The target is SirA, the sporulation inhibitor of replication protein, from Coprobacillaceae.

Target sequence: MKYVIYRYRDELSNLIHKYPCVIDVFRSIKPDNVYHERQLQQIFADNENINNLIYQNLSLRKGYKRSGNKHYFINELTNEKICCIVNHYYITILSKDKYNIFFDILYQISQSYVIMSKQV

Starting minibinder sequence: NKKLEKSAEKVLIKWLKTMKQENRIIKKGSGVKSKEKAEEVFEKSQQLYKELIKLMDALENGSDSDFDFDDFDDDDIDALEAVVFDDDDDDDDN

All structures and binding outcomes here are computed predictions, and none has been measured in an experiment.

The first variant changes K to L at position 35 and E to Q at position 39, both in the binder's second helix. The predicted effect on binding is neutral. L35 rests against target Y35, which the lysine only grazed, while the salt bridge from binder E39 to target R38 becomes an uncharged hydrogen bond. A nonpolar gain may offset an electrostatic loss. The starting design remains the parent, the best design so far and the basis for the next variant.

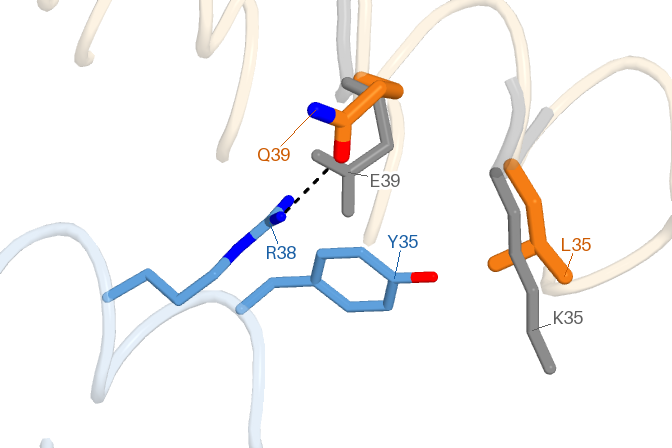
K to L at position 35 and E to Q at position 39 near target Y35 and R38, with old side chains gray, new ones orange and target residues blue. Only one of the repeated predictions is pictured each time, with dashes for its possible hydrogen bonds; the text follows the consensus of the predictions, so the two can differ.

Introducing M to Y at position 19, in the first helix, and V to I at position 84, in the third, is expected to leave binding about the same. The tyrosine keeps target I29 and gains F26, but gives up I43 and a backbone hydrogen bond to Q39. The isoleucine loses the valine's contacts with target C21 and V25, and binder E22 loses its salt bridge. The contacts do not show why these losses are tolerated. The parent stays.

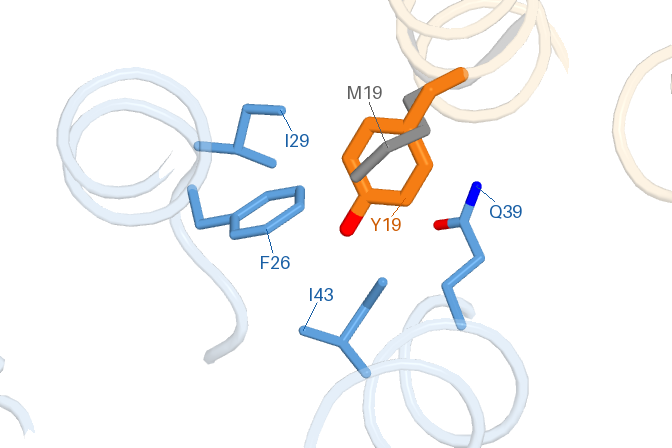
M to Y at position 19, with target F26, I29, Q39 and I43.

With F to W at position 42 and F to Y at position 85, the modelled interaction benefits. In the second helix, the phenylalanine lay against target R38, and the broader indole covers Q39 as well. Y85, in the third helix, only brushes target C21 and D24. The extra surface covered by tryptophan plausibly outweighs the hydrogen bonds lost between binder S45 and target Q42, though neither substitution is tested alone. Both enter the new parent.

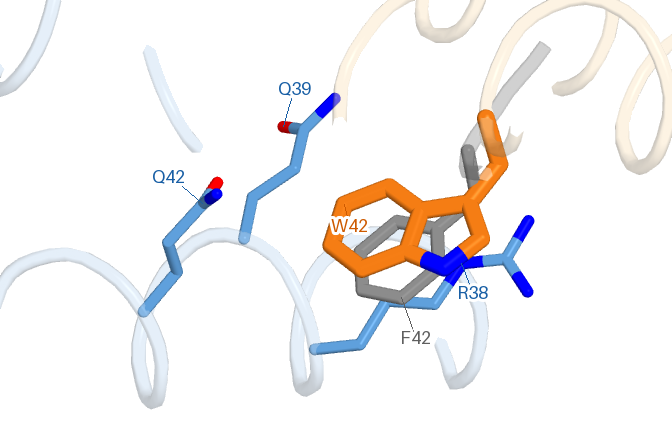
F to W at position 42, with target R38, Q39 and Q42.

Predicted affinity following E to K at position 22 and E to Q at position 39 turns out lower. These glutamates, on the first and second helices, both formed salt bridges with target R38. K22 finds hydrogen bonds to target Q39 and the backbone of Y35, but neither bridge survives. Since the position 39 substitution was tolerated earlier, the likely trouble is leaving the arginine with neither acid and placing a positive charge nearby. The parent is kept.

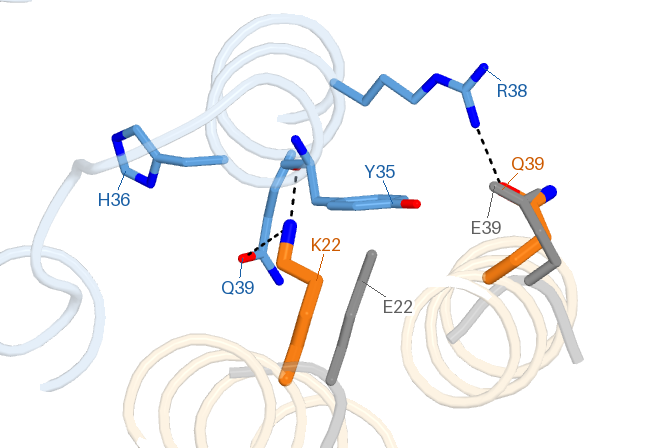
E to K at position 22 and E to Q at position 39, with target Y35, H36, R38 and Q39.

With L to W at position 12 and I to V at position 26, both in the first helix, the binder's computed hold loosens. Tryptophan touches the same target residues as leucine, L15, Y19 and V22, so its bulk brings no new partner. The shorter valine no longer reaches target Y35, and hydrogen bonds to target Y19 and H36 disappear. Crowding at one site or lost reach at the other could be responsible. Neither substitution is retained.

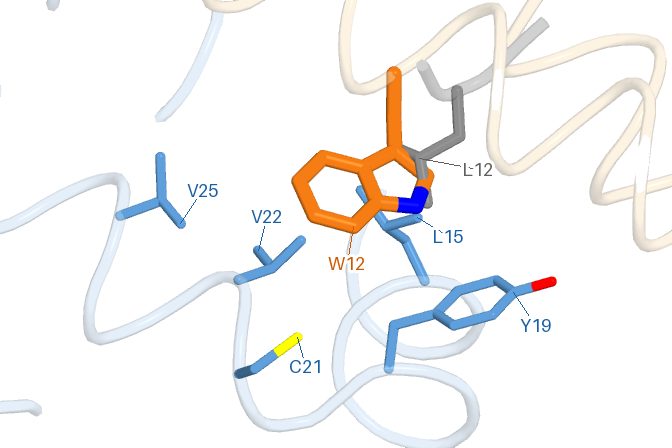
L to W at position 12, with target L15, Y19, C21, V22 and V25.

The binder bearing M to L at position 19 and F to I at position 72 is predicted to stick better than the parent. Methionine lay against target I29, whereas leucine settles against Q39 and hydrogen-bonds to it through the backbone. Position 72 is in a loop and has no lasting target contact with either side chain. A snugger fit of the compact leucine is the simplest reading, although an indirect loop effect is possible. Both substitutions are carried forward.

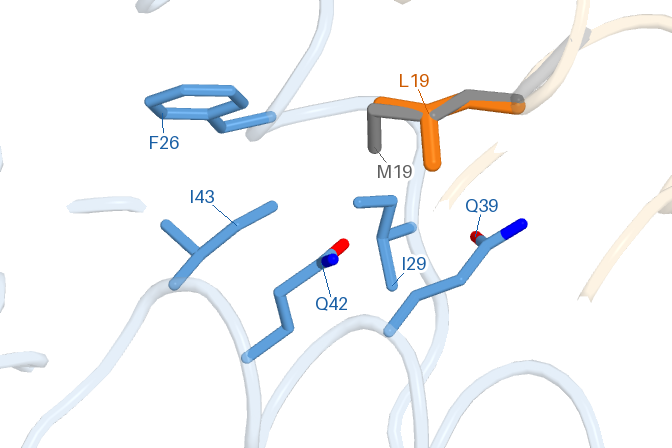
M to L at position 19, with target F26, I29, Q39, Q42 and I43.

The predicted effect of L to W at position 12 with V to Y at position 84 is strongly detrimental. W12 trades target V22 for C21, and Y84 keeps C21 but loses V25. In the second helix, binder M56 lets go of target K18 and Y19, and E60 of N14. Two large rings meeting at the same target cysteine may be prying the neighboring helix away. The parent is unchanged.

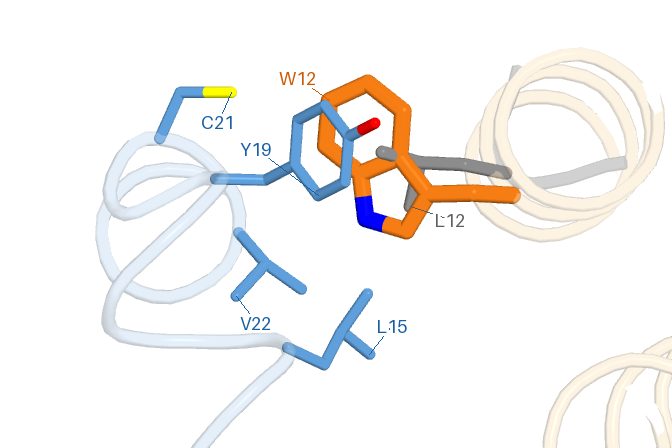
L to W at position 12, with target L15, Y19, C21 and V22.

Introducing E to I at position 9 and Y to W at position 49 is expected to lower binding. In the first helix, I9 makes fuller contact with target Y19 than the glutamate did. In the second, W49 still touches target L12 and Q42, but loses the tyrosine's contact with E11 and its hydrogen bonds to E11 and the Q42 backbone. The indole may fit this site poorly, or the loss of the charge at position 9 may matter. The variant is set aside.

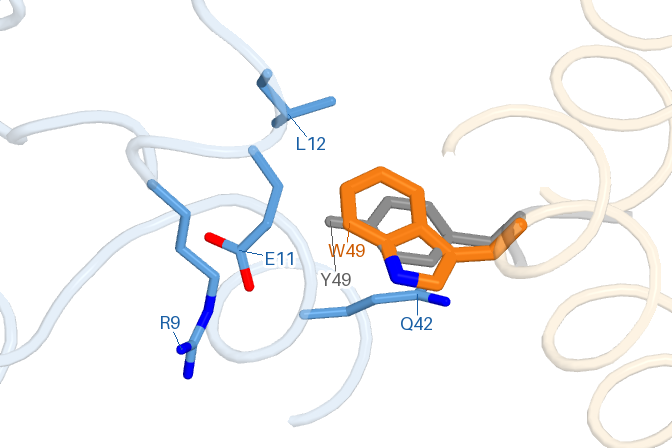
Y to W at position 49, with target R9, E11, L12 and Q42.

With K to R at position 20 and M to L at position 56, the modelled interaction suffers. Arginine, in the first helix, only skims target V25, against which the lysine rested. The bigger change is in the second helix, where methionine spanned target N14, L15, K18 and Y19 and leucine reaches only L15. Binder E60 also loses target N14. A long, flexible side chain seems better suited to this spread of residues than a branched one. The parent stands.

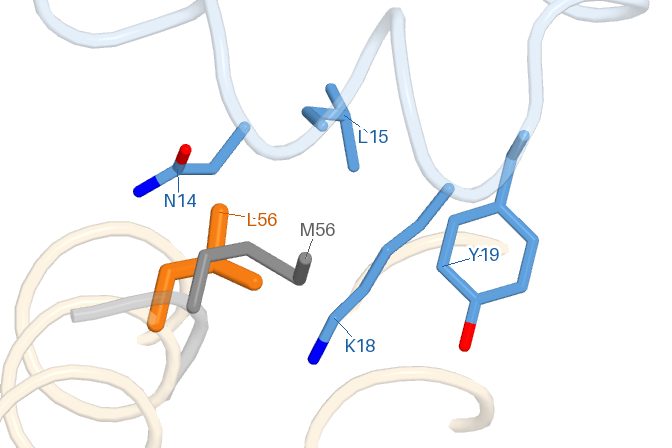
M to L at position 56, with target N14, L15, K18 and Y19.

Predicted affinity following L to H at position 12 and I to Y at position 26 turns out far lower. Histidine keeps the leucine's neighbors, target L15, Y19 and V22, but puts a polar ring among largely nonpolar groups, which probably costs it favorable interactions with water. Y26 stays on target Y35 and adds a hydrogen bond to R38. Meanwhile, binder W15 loses target F26, and binder M56 and L80 lose Y19, suggesting a disturbed hydrophobic center. Both substitutions are dropped.

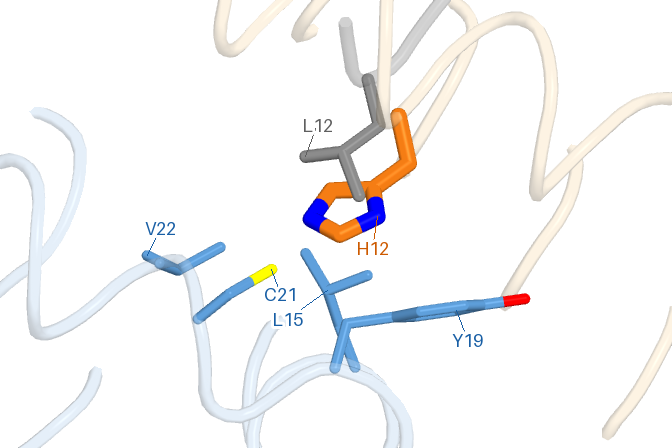
L to H at position 12, with target L15, Y19, C21 and V22.

With L to G at position 19 and E to D at position 22, the computed hold loosens greatly. The model cannot place this variant reliably, so its contacts are unknown. In the parent, L19 rests on target Q39, and E22 engages both R38 and Q39. Glycine removes a side chain and tends to destabilize helices, while aspartate shortens the acid's reach, and either could undermine this stretch of the first helix. The parent is retained.

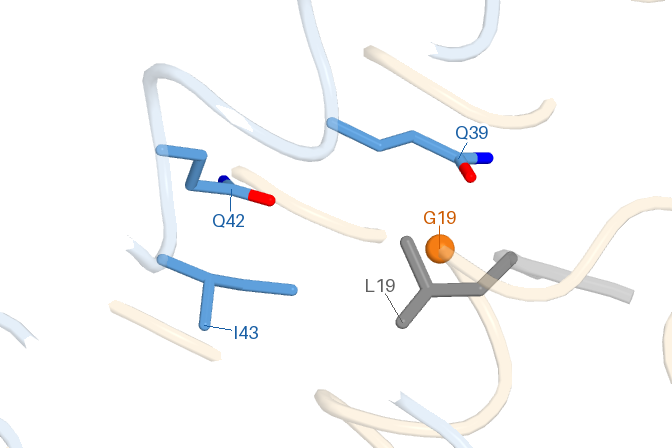
L to G at position 19, with the variant overlaid on the parent's pose beside target Q39, Q42 and I43.

The binder bearing S to I at position 45 and Y to F at position 49, both in the second helix, is predicted to stick better than the parent. I45 makes only glancing contact with target Q39 and Q42. F49 gives up target E11 and the tyrosine's hydrogen bonds, keeps L12 and Q42, and gains I43. New hydrogen bonds link binder W15 to target Q42 and binder E60 to target N14. The tyrosine's polar contacts are thus dispensable here, and a plain phenyl ring may sit better between the target's aliphatic side chains. This pair defines the new parent.

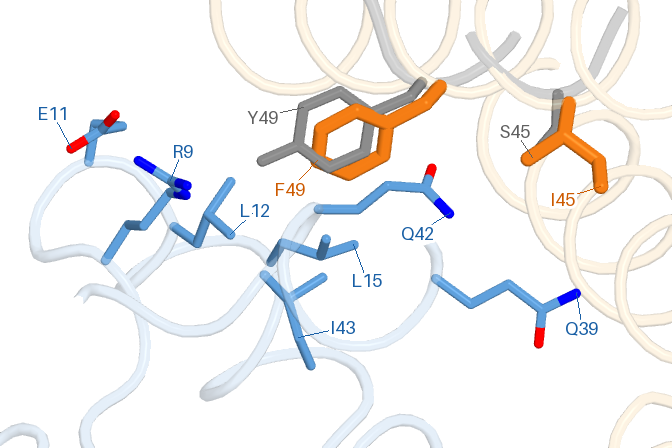
S to I at position 45 and Y to F at position 49, with target R9, E11, L12, L15, Q39, Q42 and I43.

The predicted effect of L to R at position 19 with E to D at position 60 is detrimental. Arginine preserves the leucine's contacts with target F26 and Q39, adding I29 and another hydrogen bond to Q39, but brings a charge against nonpolar residues. The shorter D60, in the second helix, still touches target N14 but no longer hydrogen-bonds to it. Binder F49 also loses target I43. The added contacts apparently do not repay these costs, and the parent stays.

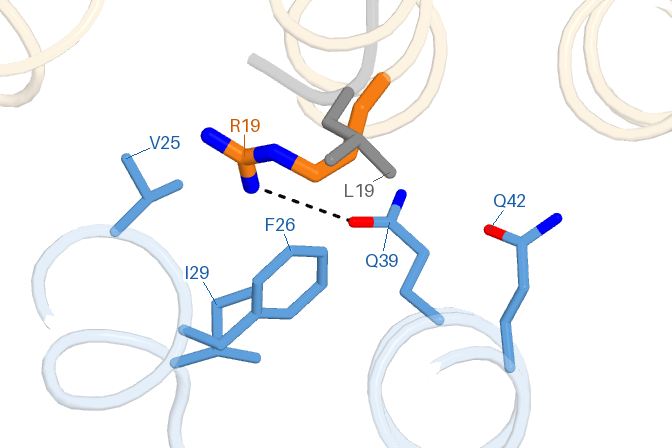
L to R at position 19, with target V25, F26, I29, Q39 and Q42.

Introducing L to I at position 12 and W to Y at position 15 is expected to lower binding sharply. Isoleucine keeps target Y19 and adds L15. Tryptophan, in the first helix, bridged target V22, F26 and I43, whereas tyrosine retains only F26 and the hydrogen bond to Q42. Binder L19 loses F26 as well. The smaller ring probably leaves this hydrophobic site underfilled, even with the hydrogen bond preserved. Neither substitution is kept.

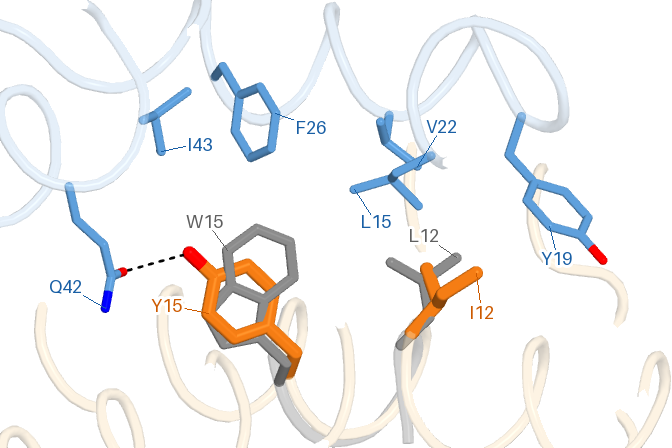
L to I at position 12 and W to Y at position 15, with target L15, Y19, V22, F26, Q42 and I43.

With L to Y at position 19 and Y to L at position 85, the modelled interaction suffers. Binder Y19 stays against target F26 and Q39, but loses the backbone hydrogen bond and bonds to Q42, while binder W15 loses its own bond to that residue. L85 gives up a faint contact with target D24. Tyrosine at position 19 was tolerated in place of methionine, so it may simply fit less well than leucine. The parent is unchanged.

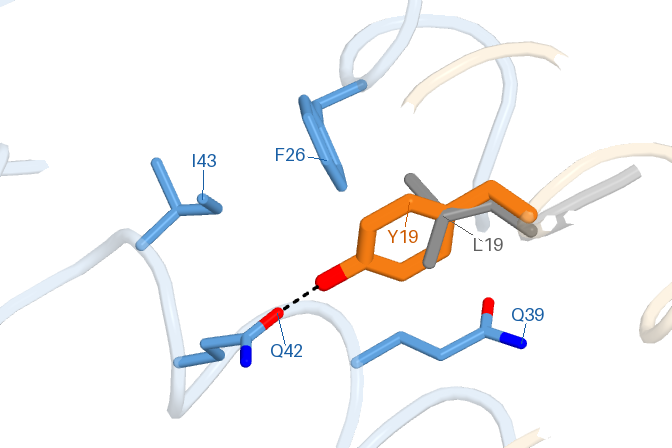
L to Y at position 19, with target F26, Q39, Q42 and I43.

Predicted affinity following L to I at position 12 and L to M at position 80 turns out essentially unchanged. I12 again touches target L15 as well as Y19, and M80, in the third helix, keeps the leucine's contacts with target Y19 and C21. Both sites seem to accept a similar nonpolar side chain. This points to the replacement of binder W15 as the likely cause of the earlier large drop that accompanied I12. The parent is kept.

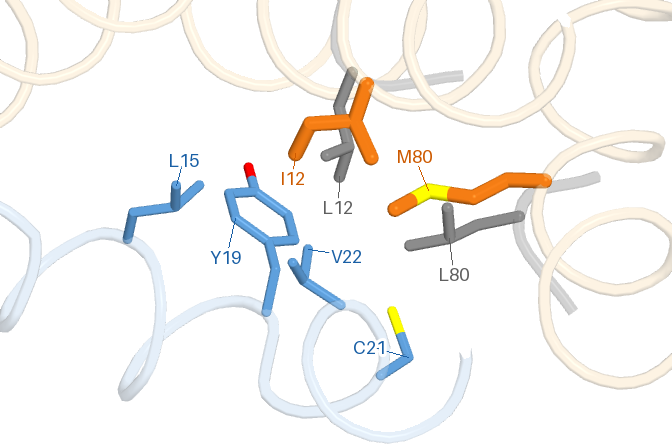
L to I at position 12 and L to M at position 80, with target L15, Y19, C21 and V22.

With L to F at position 52 and M to L at position 56, both in the second helix, the computed hold loosens. F52 keeps target L15 and extends to Y19, but L56 again touches only L15, abandoning N14, K18 and Y19. Both variants with leucine at position 56 fare worse with different partners, which strengthens the inference that methionine's reach matters. The parent stands.

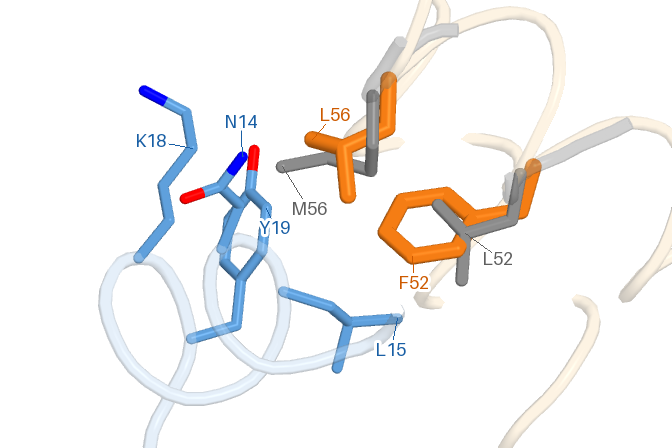
L to F at position 52 and M to L at position 56, with target N14, L15, K18 and Y19.

The best design overall carries M to L at position 19, F to W at position 42, S to I at position 45, Y to F at position 49, F to I at position 72 and F to Y at position 85. Its interface is modelled with confidence, and it is predicted to bind far better than the starting design.

Final sequence: NKKLEKSAEKVLIKWLKTLKQENRIIKKGSGVKSKEKAEEVWEKIQQLFKELIKLMDALENGSDSDFDFDDIDDDDIDALEAVVYDDDDDDDDN

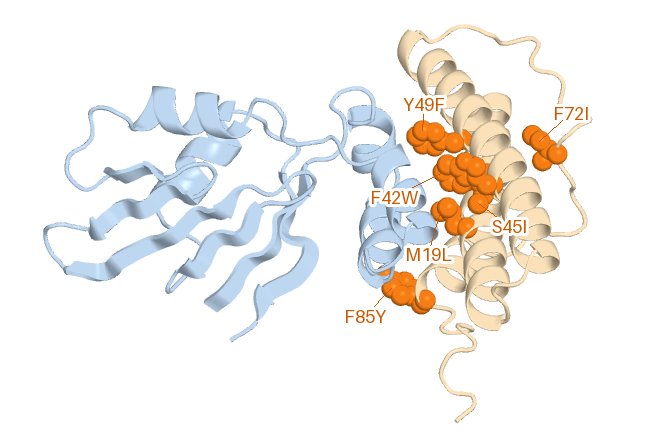
The final complex, with the target pale blue, the binder pale orange and the side chains that differ from the start as orange spheres.

Against SirA, the predictions favor a hydrophobic center with side chains of well-matched size, although paired substitutions make each preference an inference. On the binder, that means tryptophan at position 15 against target V22, F26 and I43, leucine at 19 against F26 and Q39, and phenylalanine at 49 against L12, Q42 and I43. Methionine at 56 spans target N14, L15, K18 and Y19, and tryptophan at 42 covers R38, Q39 and Q42. Medium-sized nonpolar residues suit binder positions 12, 26, 80 and 84. Around this center, the favored design has glutamates at 22 and 39 to pair with target R38, with 39 apparently the more dispensable, and at 60 to reach N14.

The predictions disfavor bulky or polar rings at binder position 12, a smaller ring at 15, glycine or arginine at 19, a larger ring at 49, leucine at 56, and removing both acids beside target R38. Throughout, an added contact or hydrogen bond appears to count for less than preserving the fit of the surrounding nonpolar side chains.